# Designing a minibinder for a Rhodobacterales Hsp90 activator homologue

The target is the Activator of Hsp90 ATPase homologue 1/2-like C-terminal domain-containing protein from Rhodobacterales.

Target sequence: MSTKPDFILQTFIRCTQAALWEALTDVDQMNAYHFIARDIRWDGDTLVMDAADGSPMFRNRTIRAEPMHRIEATFAPQWDDTPPSRSVFLIACEGDHCRLTVEHYGLHHPVATNGVADGWARWAAGLKTWLETGQSHRFAEETTAGAKNAPG

Starting binder: GRRERQRRDAEEALAAYDVFRAGYTEENRERFAELVDQFIGNHMTPEALAQKQLNKLVMRLLFLLEATENPGDTEALDKYGREAREALEEFQ

Predicted complex (target, then binder):
């Protein structure tokens, strides 16, 4: 019996497959394009993301990686007691474009899911802008209503 | 240690590629493919995403493997073979 994702987002980016893979694994690039997190680093298999004021945002453990094609990780926000969920990035490239698919599993209905769609959309916009232009795209933190709807 | 074993395994894979370049048989291509698959299976652990040089080496081995599916495109084979060797040389 198949398991369907609770959320799915697709975005198309004019980039090479290698460039997209590097943007999804290189914390220097993530620190340049992430829409809210300001201190992103690897701690072993875990992608650690903290806000500008040092507040913990995410501790996402890598479950499995298929180079150039797929990354599966836990999704573990640190601002509430919601149990970890799971995200999957899928890369499929054709010509001068890549399709990035984000699938999200195990979302708990009432609360954290309200921000996931908005957060992934903002994250994807930053990633696409970065890969296509080399420029950072940031949302103003003061206008993001307390920033608790982060991705996500 | 681990870095040295990764380097040795990549060298073995590229040696199999050299054999494929000396004789364009499916058996030689399959041996190279097998060693690339083993390299990825042994070394692309969850912790490996943090290692930029390992990621680059894996990408170059995969591009090279794909290029071997069209042995008539010797320009691509030369290019990707050179890039894989360069990535291995940079891999400390």
């Amino acid at each position: 019996m198949s398991t369907k994702p609770d959320f799915i987002l697709q975005t198309f980016i004019r980039c090479t497959q290698a460039a997209l893979w590097e943007a999804l694994t290189d914390v220097d690039q993530m620190n340049a394009y992430h829409f809210i997190a300001r201190d992103i680093r690897w701690d072993g298999d875990t992608l650690v993301m903290d806000a500008a004021d040092g507040s913990p945002m995410f501790r996402n453990r890598t479950i499995r990686a298929e180079p150039m094609h797929r990354i599966e990780a836990t999704f573990a926000p640190q601002w509430d007691d919601t149990p970890p969920s799971r995200s999957v990035f899928l890369i499929a490239c054709e010509g001068d474009h890549c399709r990035l698919t984000v699938e999200h599993y195990g979302l708990h209905h009432p609360v954290a899911t309200n921000g996931v769609a908005d957060g992934w959309a903002r994250w994807a916009a930053g990633l696409k802008t970065w890969l296509e232009t080399g420029q950072s795209h940031r949302f103003a933190e003061e206008t993001t209503a307390g920033a608790k709807n982060a991705p996500g | 240690g681990r870095r040295e074993r990764q380097r040795r395994d990549a060298e073995e894979a590229l040696a199999a590629y050299d054999v494929f370049r000396a004789g364009y048989t499916e058996e030689n291509r399959e041996r190279f493919a097998e060693l690339v698959d083993q390299f990825i299976g042994n070394h692309m652990t969850p912790e490996a995403l943090a290692q930029k040089q390992l990621n680059k080496l894996v990408m170059r081995l995969l591009f090279l493997l794909e290029a071997t599916e069209n042995p008539g495109d010797t320009e691509a084979l030369d290019k990707y073979g050179r890039e894989a060797r360069e990535a291995l040389e940079e891999f400390q």

Every structure here is a model, and every effect on binding is computed from those models rather than measured.

## The binder's loop

What happens with leucine in place of the binder's Glu47, which rests against target Gly44 and the like-charged Asp45? Predicted affinity falls relative to the parent, the best design so far. Leucine keeps both contacts and removes the charge clash, while binder Asn55 gains hydrogen bonds to target Trp21 and Thr25, so the contacts leave the drop unexplained.

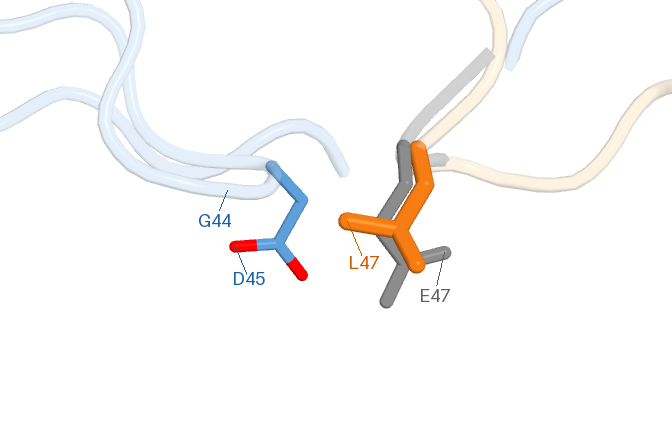
Leucine in place of Glu47 near target Gly44 and Asp45, with the old side chain gray, the new one orange and the target's residues blue. The close-ups each come from a single predicted structure, whose polar contacts are dashed; the discussion ignores those that don't recur across predictions.

How about tyrosine in place of Glu47, together with valine in place of Pro46, which touches target Thr62? Predicted affinity falls sharply, and the binder finds no reliable placement. Losing proline's rigidity or adding a bulky ring could each unsettle the loop.

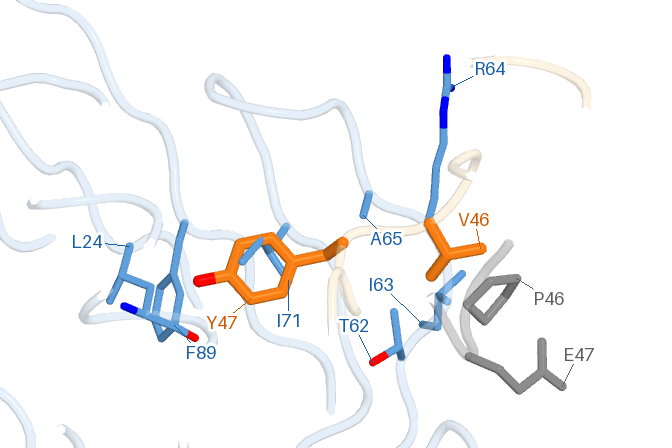
Valine at 46 and tyrosine at 47, overlaid on the parent's pose near target Thr62, Ile63 and Arg64.

What does tryptophan do in place of Ala50, which sits against target Trp42? It brings a large fall in predicted affinity. The model cannot settle on a bound arrangement, suggesting too little room for a big ring.

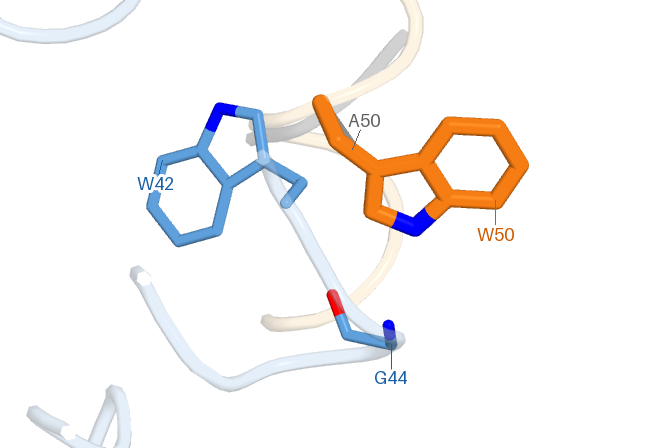
Tryptophan in place of Ala50, beside target Trp42 and Gly44.

And aspartate in place of Glu47, with isoleucine in place of Leu49? That leucine nestles among target Trp21, Trp42, Thr62, Ala65 and Ile71. This candidate's predicted affinity is lower. Asp47 loses Gly44, and Ile49 trades Trp21 for Thr25. Isoleucine's different branching may fit less well, though either edit could be responsible.

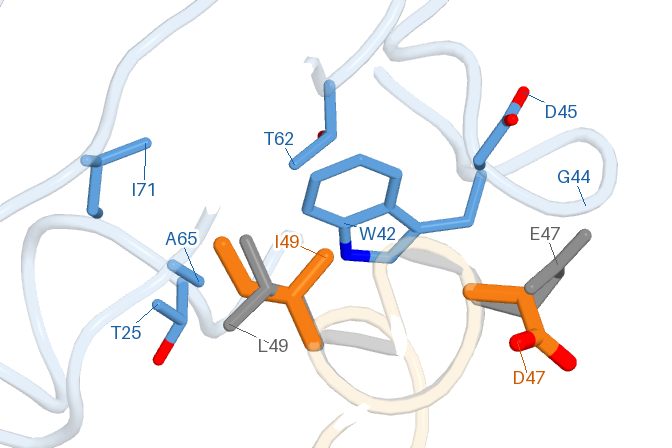
Aspartate at 47 and isoleucine at 49, with target Thr25, Trp42, Asp45 and Ala65.

What follows from isoleucine in place of Glu47, plus phenylalanine in place of Val58, which meets target Pro67 from the binder's third helix? Predicted affinity goes down. Ile47 touches only Asp45, and Phe58 reaches no partner beyond Pro67. The extra hydrophobic bulk seems to buy little, but the two effects cannot be separated.

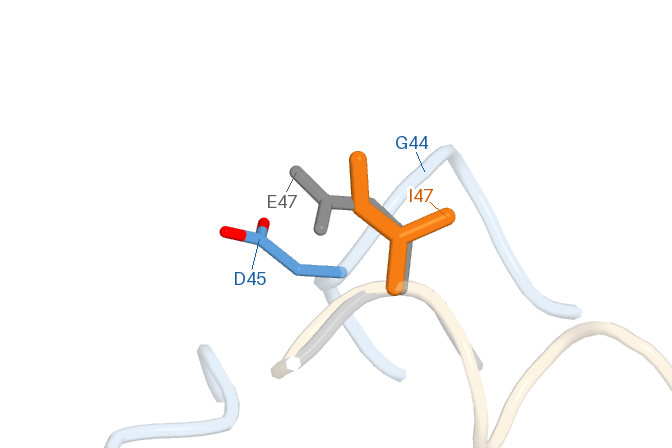
Isoleucine in place of Glu47, near target Gly44 and Asp45.

## The target's acidic patch

What comes of proline in place of Lys52, which forms salt bridges from the binder's third helix to target Asp26 and Asp28? Predicted affinity drops. Pro52 makes no lasting contact, and gains elsewhere, including a backbone hydrogen bond from binder Leu49 to target Trp42, do not compensate. The lost charge pairing is a likely cause, and proline may also strain the helix.

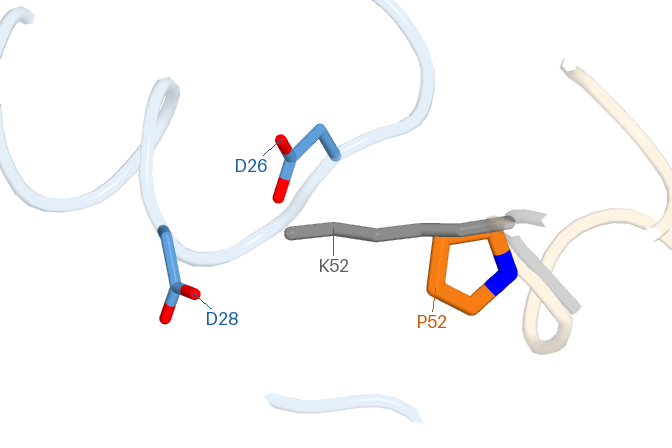
Proline in place of Lys52, opposite target Asp26 and Asp28.

How does the binder fare with arginine in place of that same Lys52, and phenylalanine in place of Leu49 beside the target's tryptophans? The fall in predicted affinity is steep, with no dependable docking. Arginine preserves the charge, so crowding by the ring is the more natural suspect, though neither edit is tested alone.

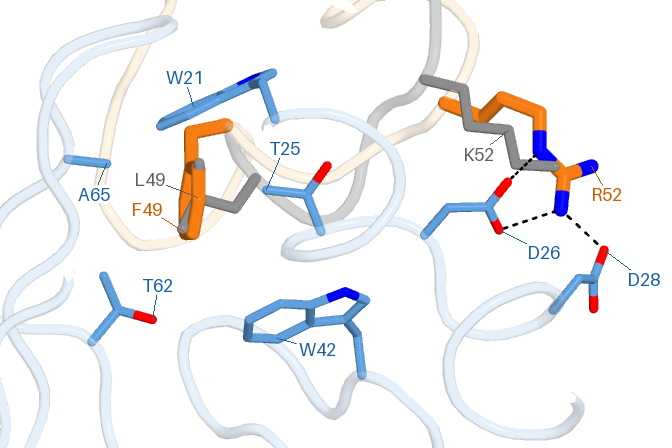
Phenylalanine at 49 and arginine at 52, with target Trp21, Asp26, Asp28 and Trp42.

What about arginine in place of Asn55, which only grazes target Trp21 and Thr25? Predicted affinity rises, and this candidate becomes the parent. Arg55 forms a salt bridge with target Glu22 and both leans on and hydrogen-bonds to Thr25. Binder Leu49 gains Thr25 but loses Thr62 and Ile71, and binder Met59 loses Trp21. A long, positive side chain apparently reaches an acid that asparagine cannot, outweighing those losses.

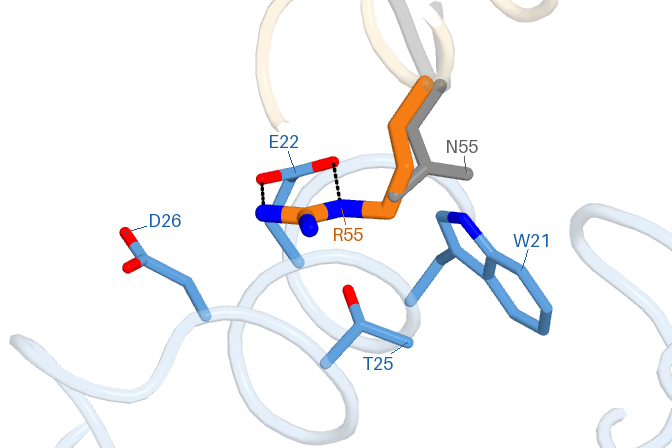
Arginine in place of Asn55, among target Trp21, Glu22, Thr25 and Asp26.

## Around the target's Pro67 and Met68

What is the effect of alanine in place of Val58, the binder residue lying against target Pro67? Predicted affinity declines. Ala58 no longer holds that contact, probably because a lone methyl group is too short to cover the proline ring.

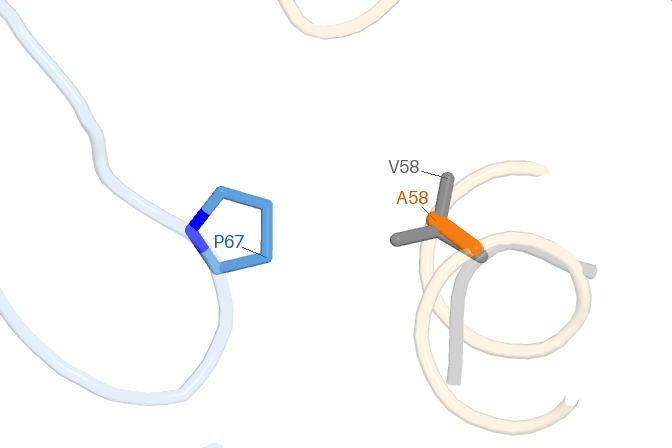
Alanine in place of Val58, facing target Pro67.

What if methionine goes in place of both Ile40 and Phe63? The first touches target Pro67, and the second covers target Ala18 and Met68. Predicted affinity slips below the parent's. Met40 keeps its contact, but Met63 only brushes its partners. That points toward the loss of the broad ring, without clearing the edit at 40.

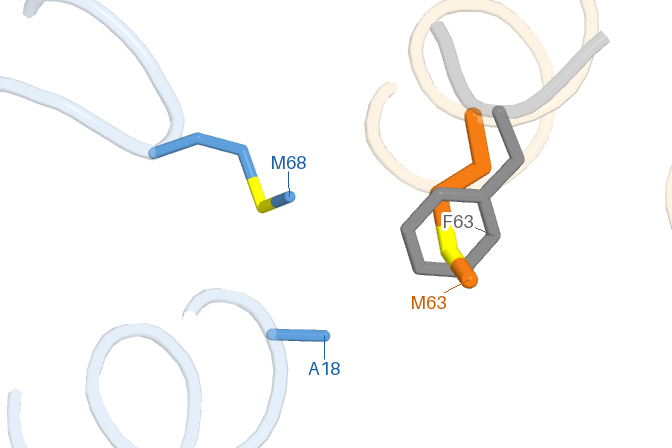
Methionine in place of Phe63, near target Ala18 and Met68.

How about tyrosine in place of His43, which has no stable contact, and phenylalanine in place of Leu62, which skims target Pro67 and Met68? Predicted affinity plunges, and no convincing complex emerges. Either larger side chain might crowd the interface or disturb the binder's helices.

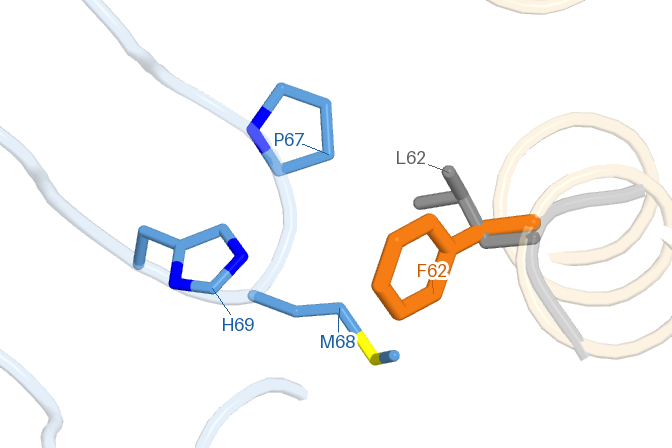
Phenylalanine in place of Leu62, overlaid on the parent's pose near target Pro67, Met68 and His69.

And phenylalanine in place of both Leu62 and Leu49, the latter now touching target Trp21, Thr25, Trp42 and Ala65? Predicted affinity falls a long way, and the binder's position is uncertain. Each edit has also appeared in another heavy loss, which suggests poor room for rings but convicts neither individually.

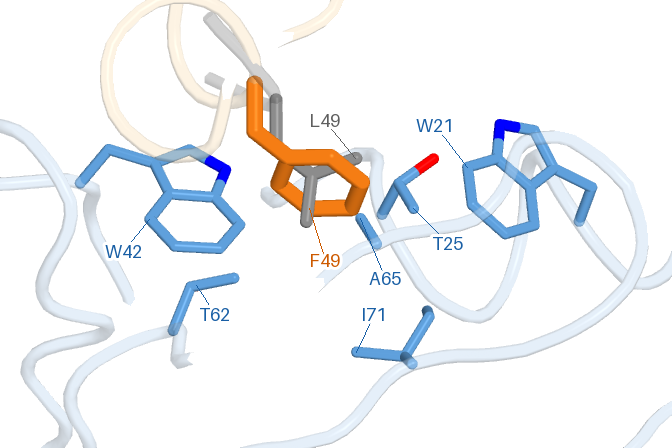
Phenylalanine in place of Leu49, among target Trp21, Thr25, Trp42 and Ala65.

## The loop and its neighboring helices

What happens with glycine in place of Ala50, against target Trp42, and leucine in place of Phe32, which has no regular target contact? Predicted affinity climbs, and both edits pass into the new parent. Leu32 also stays clear of the target, while Gly50 touches Trp42 only lightly, so the contacts do not explain the gain. Glycine may let the loop relax in a spot too tight for tryptophan, or leucine may help within the binder.

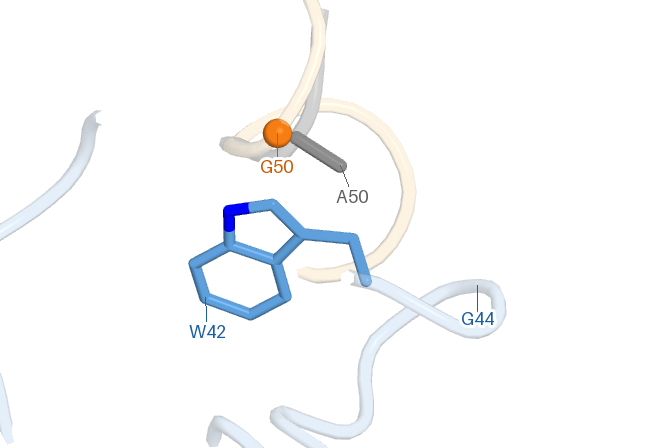
Glycine in place of Ala50, beside target Trp42 and Gly44.

What does alanine do in place of Arg55, which now engages target Glu22, Thr25 and Asp26? It lowers predicted affinity. Ala55 loses hold of them all, and binder Lys52 switches its salt bridge from Asp26 to Asp28. Together with the earlier gain over asparagine, this suggests that arginine's reach and charge matter here.

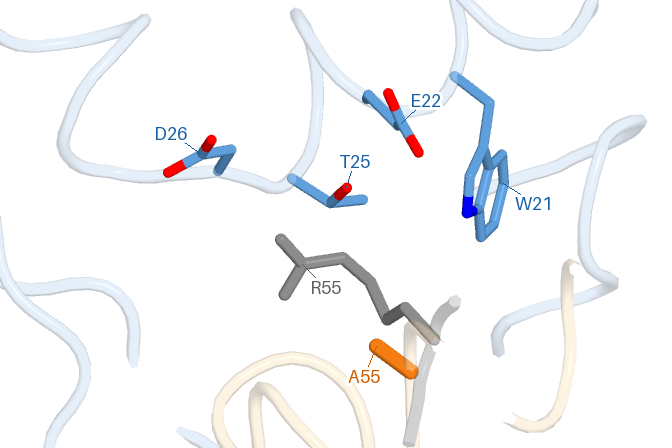
Alanine in place of Arg55, opposite target Trp21, Glu22, Thr25 and Asp26.

What about lysine in place of Pro46, the binder's contact with target Thr62? Predicted affinity falls. Lys46 keeps Thr62 and forms a salt bridge with target Asp45, but it also approaches the positive target Arg61, and binder Glu47 loses its contact with Asp45. Repulsion may offset the new bridge, while a looser loop would fit both this result and the earlier one involving valine.

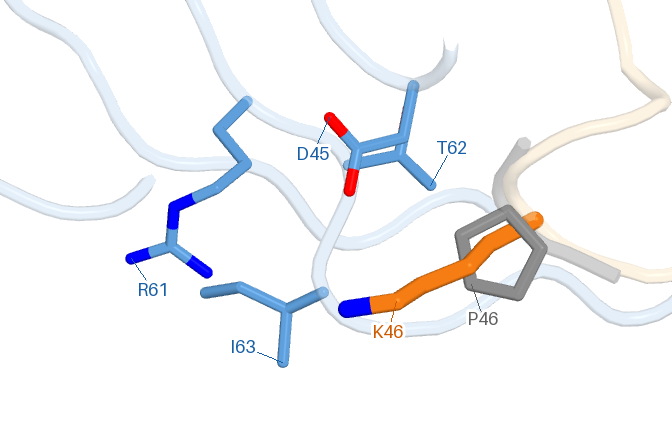
Lysine in place of Pro46, near target Asp45, Arg61 and Thr62.

## The surface from Pro67 to Ala18

How does a candidate fare with leucine in place of Ile40 and alanine in place of Val58, both of which touch target Pro67? Its predicted affinity is down. Leu40 makes only glancing contact, Ala58 makes no consistent one, and binder Met59 loses target Glu22. Thinner coverage of the proline is a plausible cause, but alanine already costs something alone, so leucine's share is unclear.

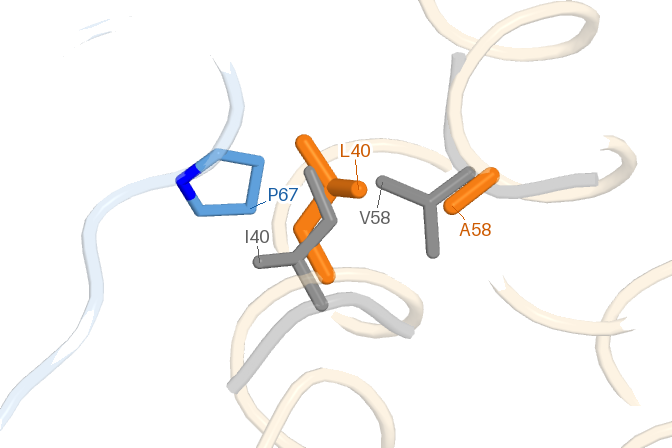
Leucine at 40 and alanine at 58, around target Pro67.

What comes of alanine in place of Val58, by target Pro67, with histidine in place of Phe63, by target Ala18 and Met68? Predicted affinity decreases. Ala58 lets go of Pro67, and His63 scarcely reaches its partners. Like methionine, histidine seems to cover this nonpolar patch less fully than phenylalanine, although the alanine edit could account for the drop.

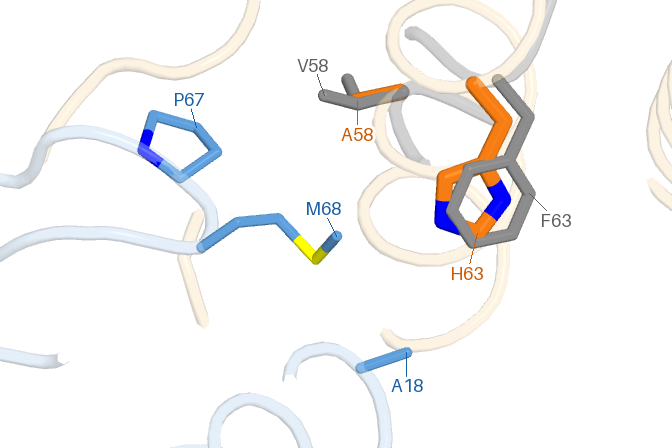
Alanine at 58 and histidine at 63, with target Ala18, Pro67 and Met68.

## What this target wants

The best design overall carries leucine in place of Phe32, glycine in place of Ala50 and arginine in place of Asn55. Its predicted affinity is far above the starting binder's, and its interface is modelled with confidence.

Final binder: GRRERQRRDAEEALAAYDVFRAGYTEENRERLAELVDQFIGNHMTPEALGQKQLRKLVMRLLFLLEATENPGDTEALDKYGREAREALEEFQ

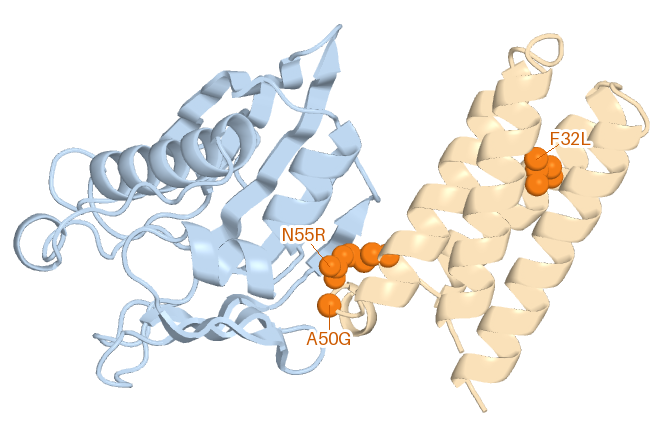
The final complex, with the target pale blue, the binder pale orange and the side chains that differ from the start as orange spheres.

The predictions favor positive side chains facing the target's acidic patch: binder Arg55 pairs with Glu22 and hydrogen-bonds to Thr25, while binder Lys52 pairs with Asp26.

They also favor closely fitted nonpolar contacts. Binder Leu49 sits among target Trp21, Thr25, Trp42 and Ala65. Binder Ile40, Met44 and Val58 surround target Pro67, and binder Met59 and Phe63 cover target Ala18 and Met68, though neither methionine is tested by an edit. In the loop, the models prefer proline at 46, a small residue at 50 and, despite the nearby target Asp45, glutamate at 47.

The clearest things to avoid, on these predictions, are tryptophan at 50, leucine at 47, lysine at 46, proline at 52, and trimming 55 or 58 to alanine. Phenylalanine at 49 or 62 and replacements for Phe63 also look unfavorable, though that evidence comes only from paired edits.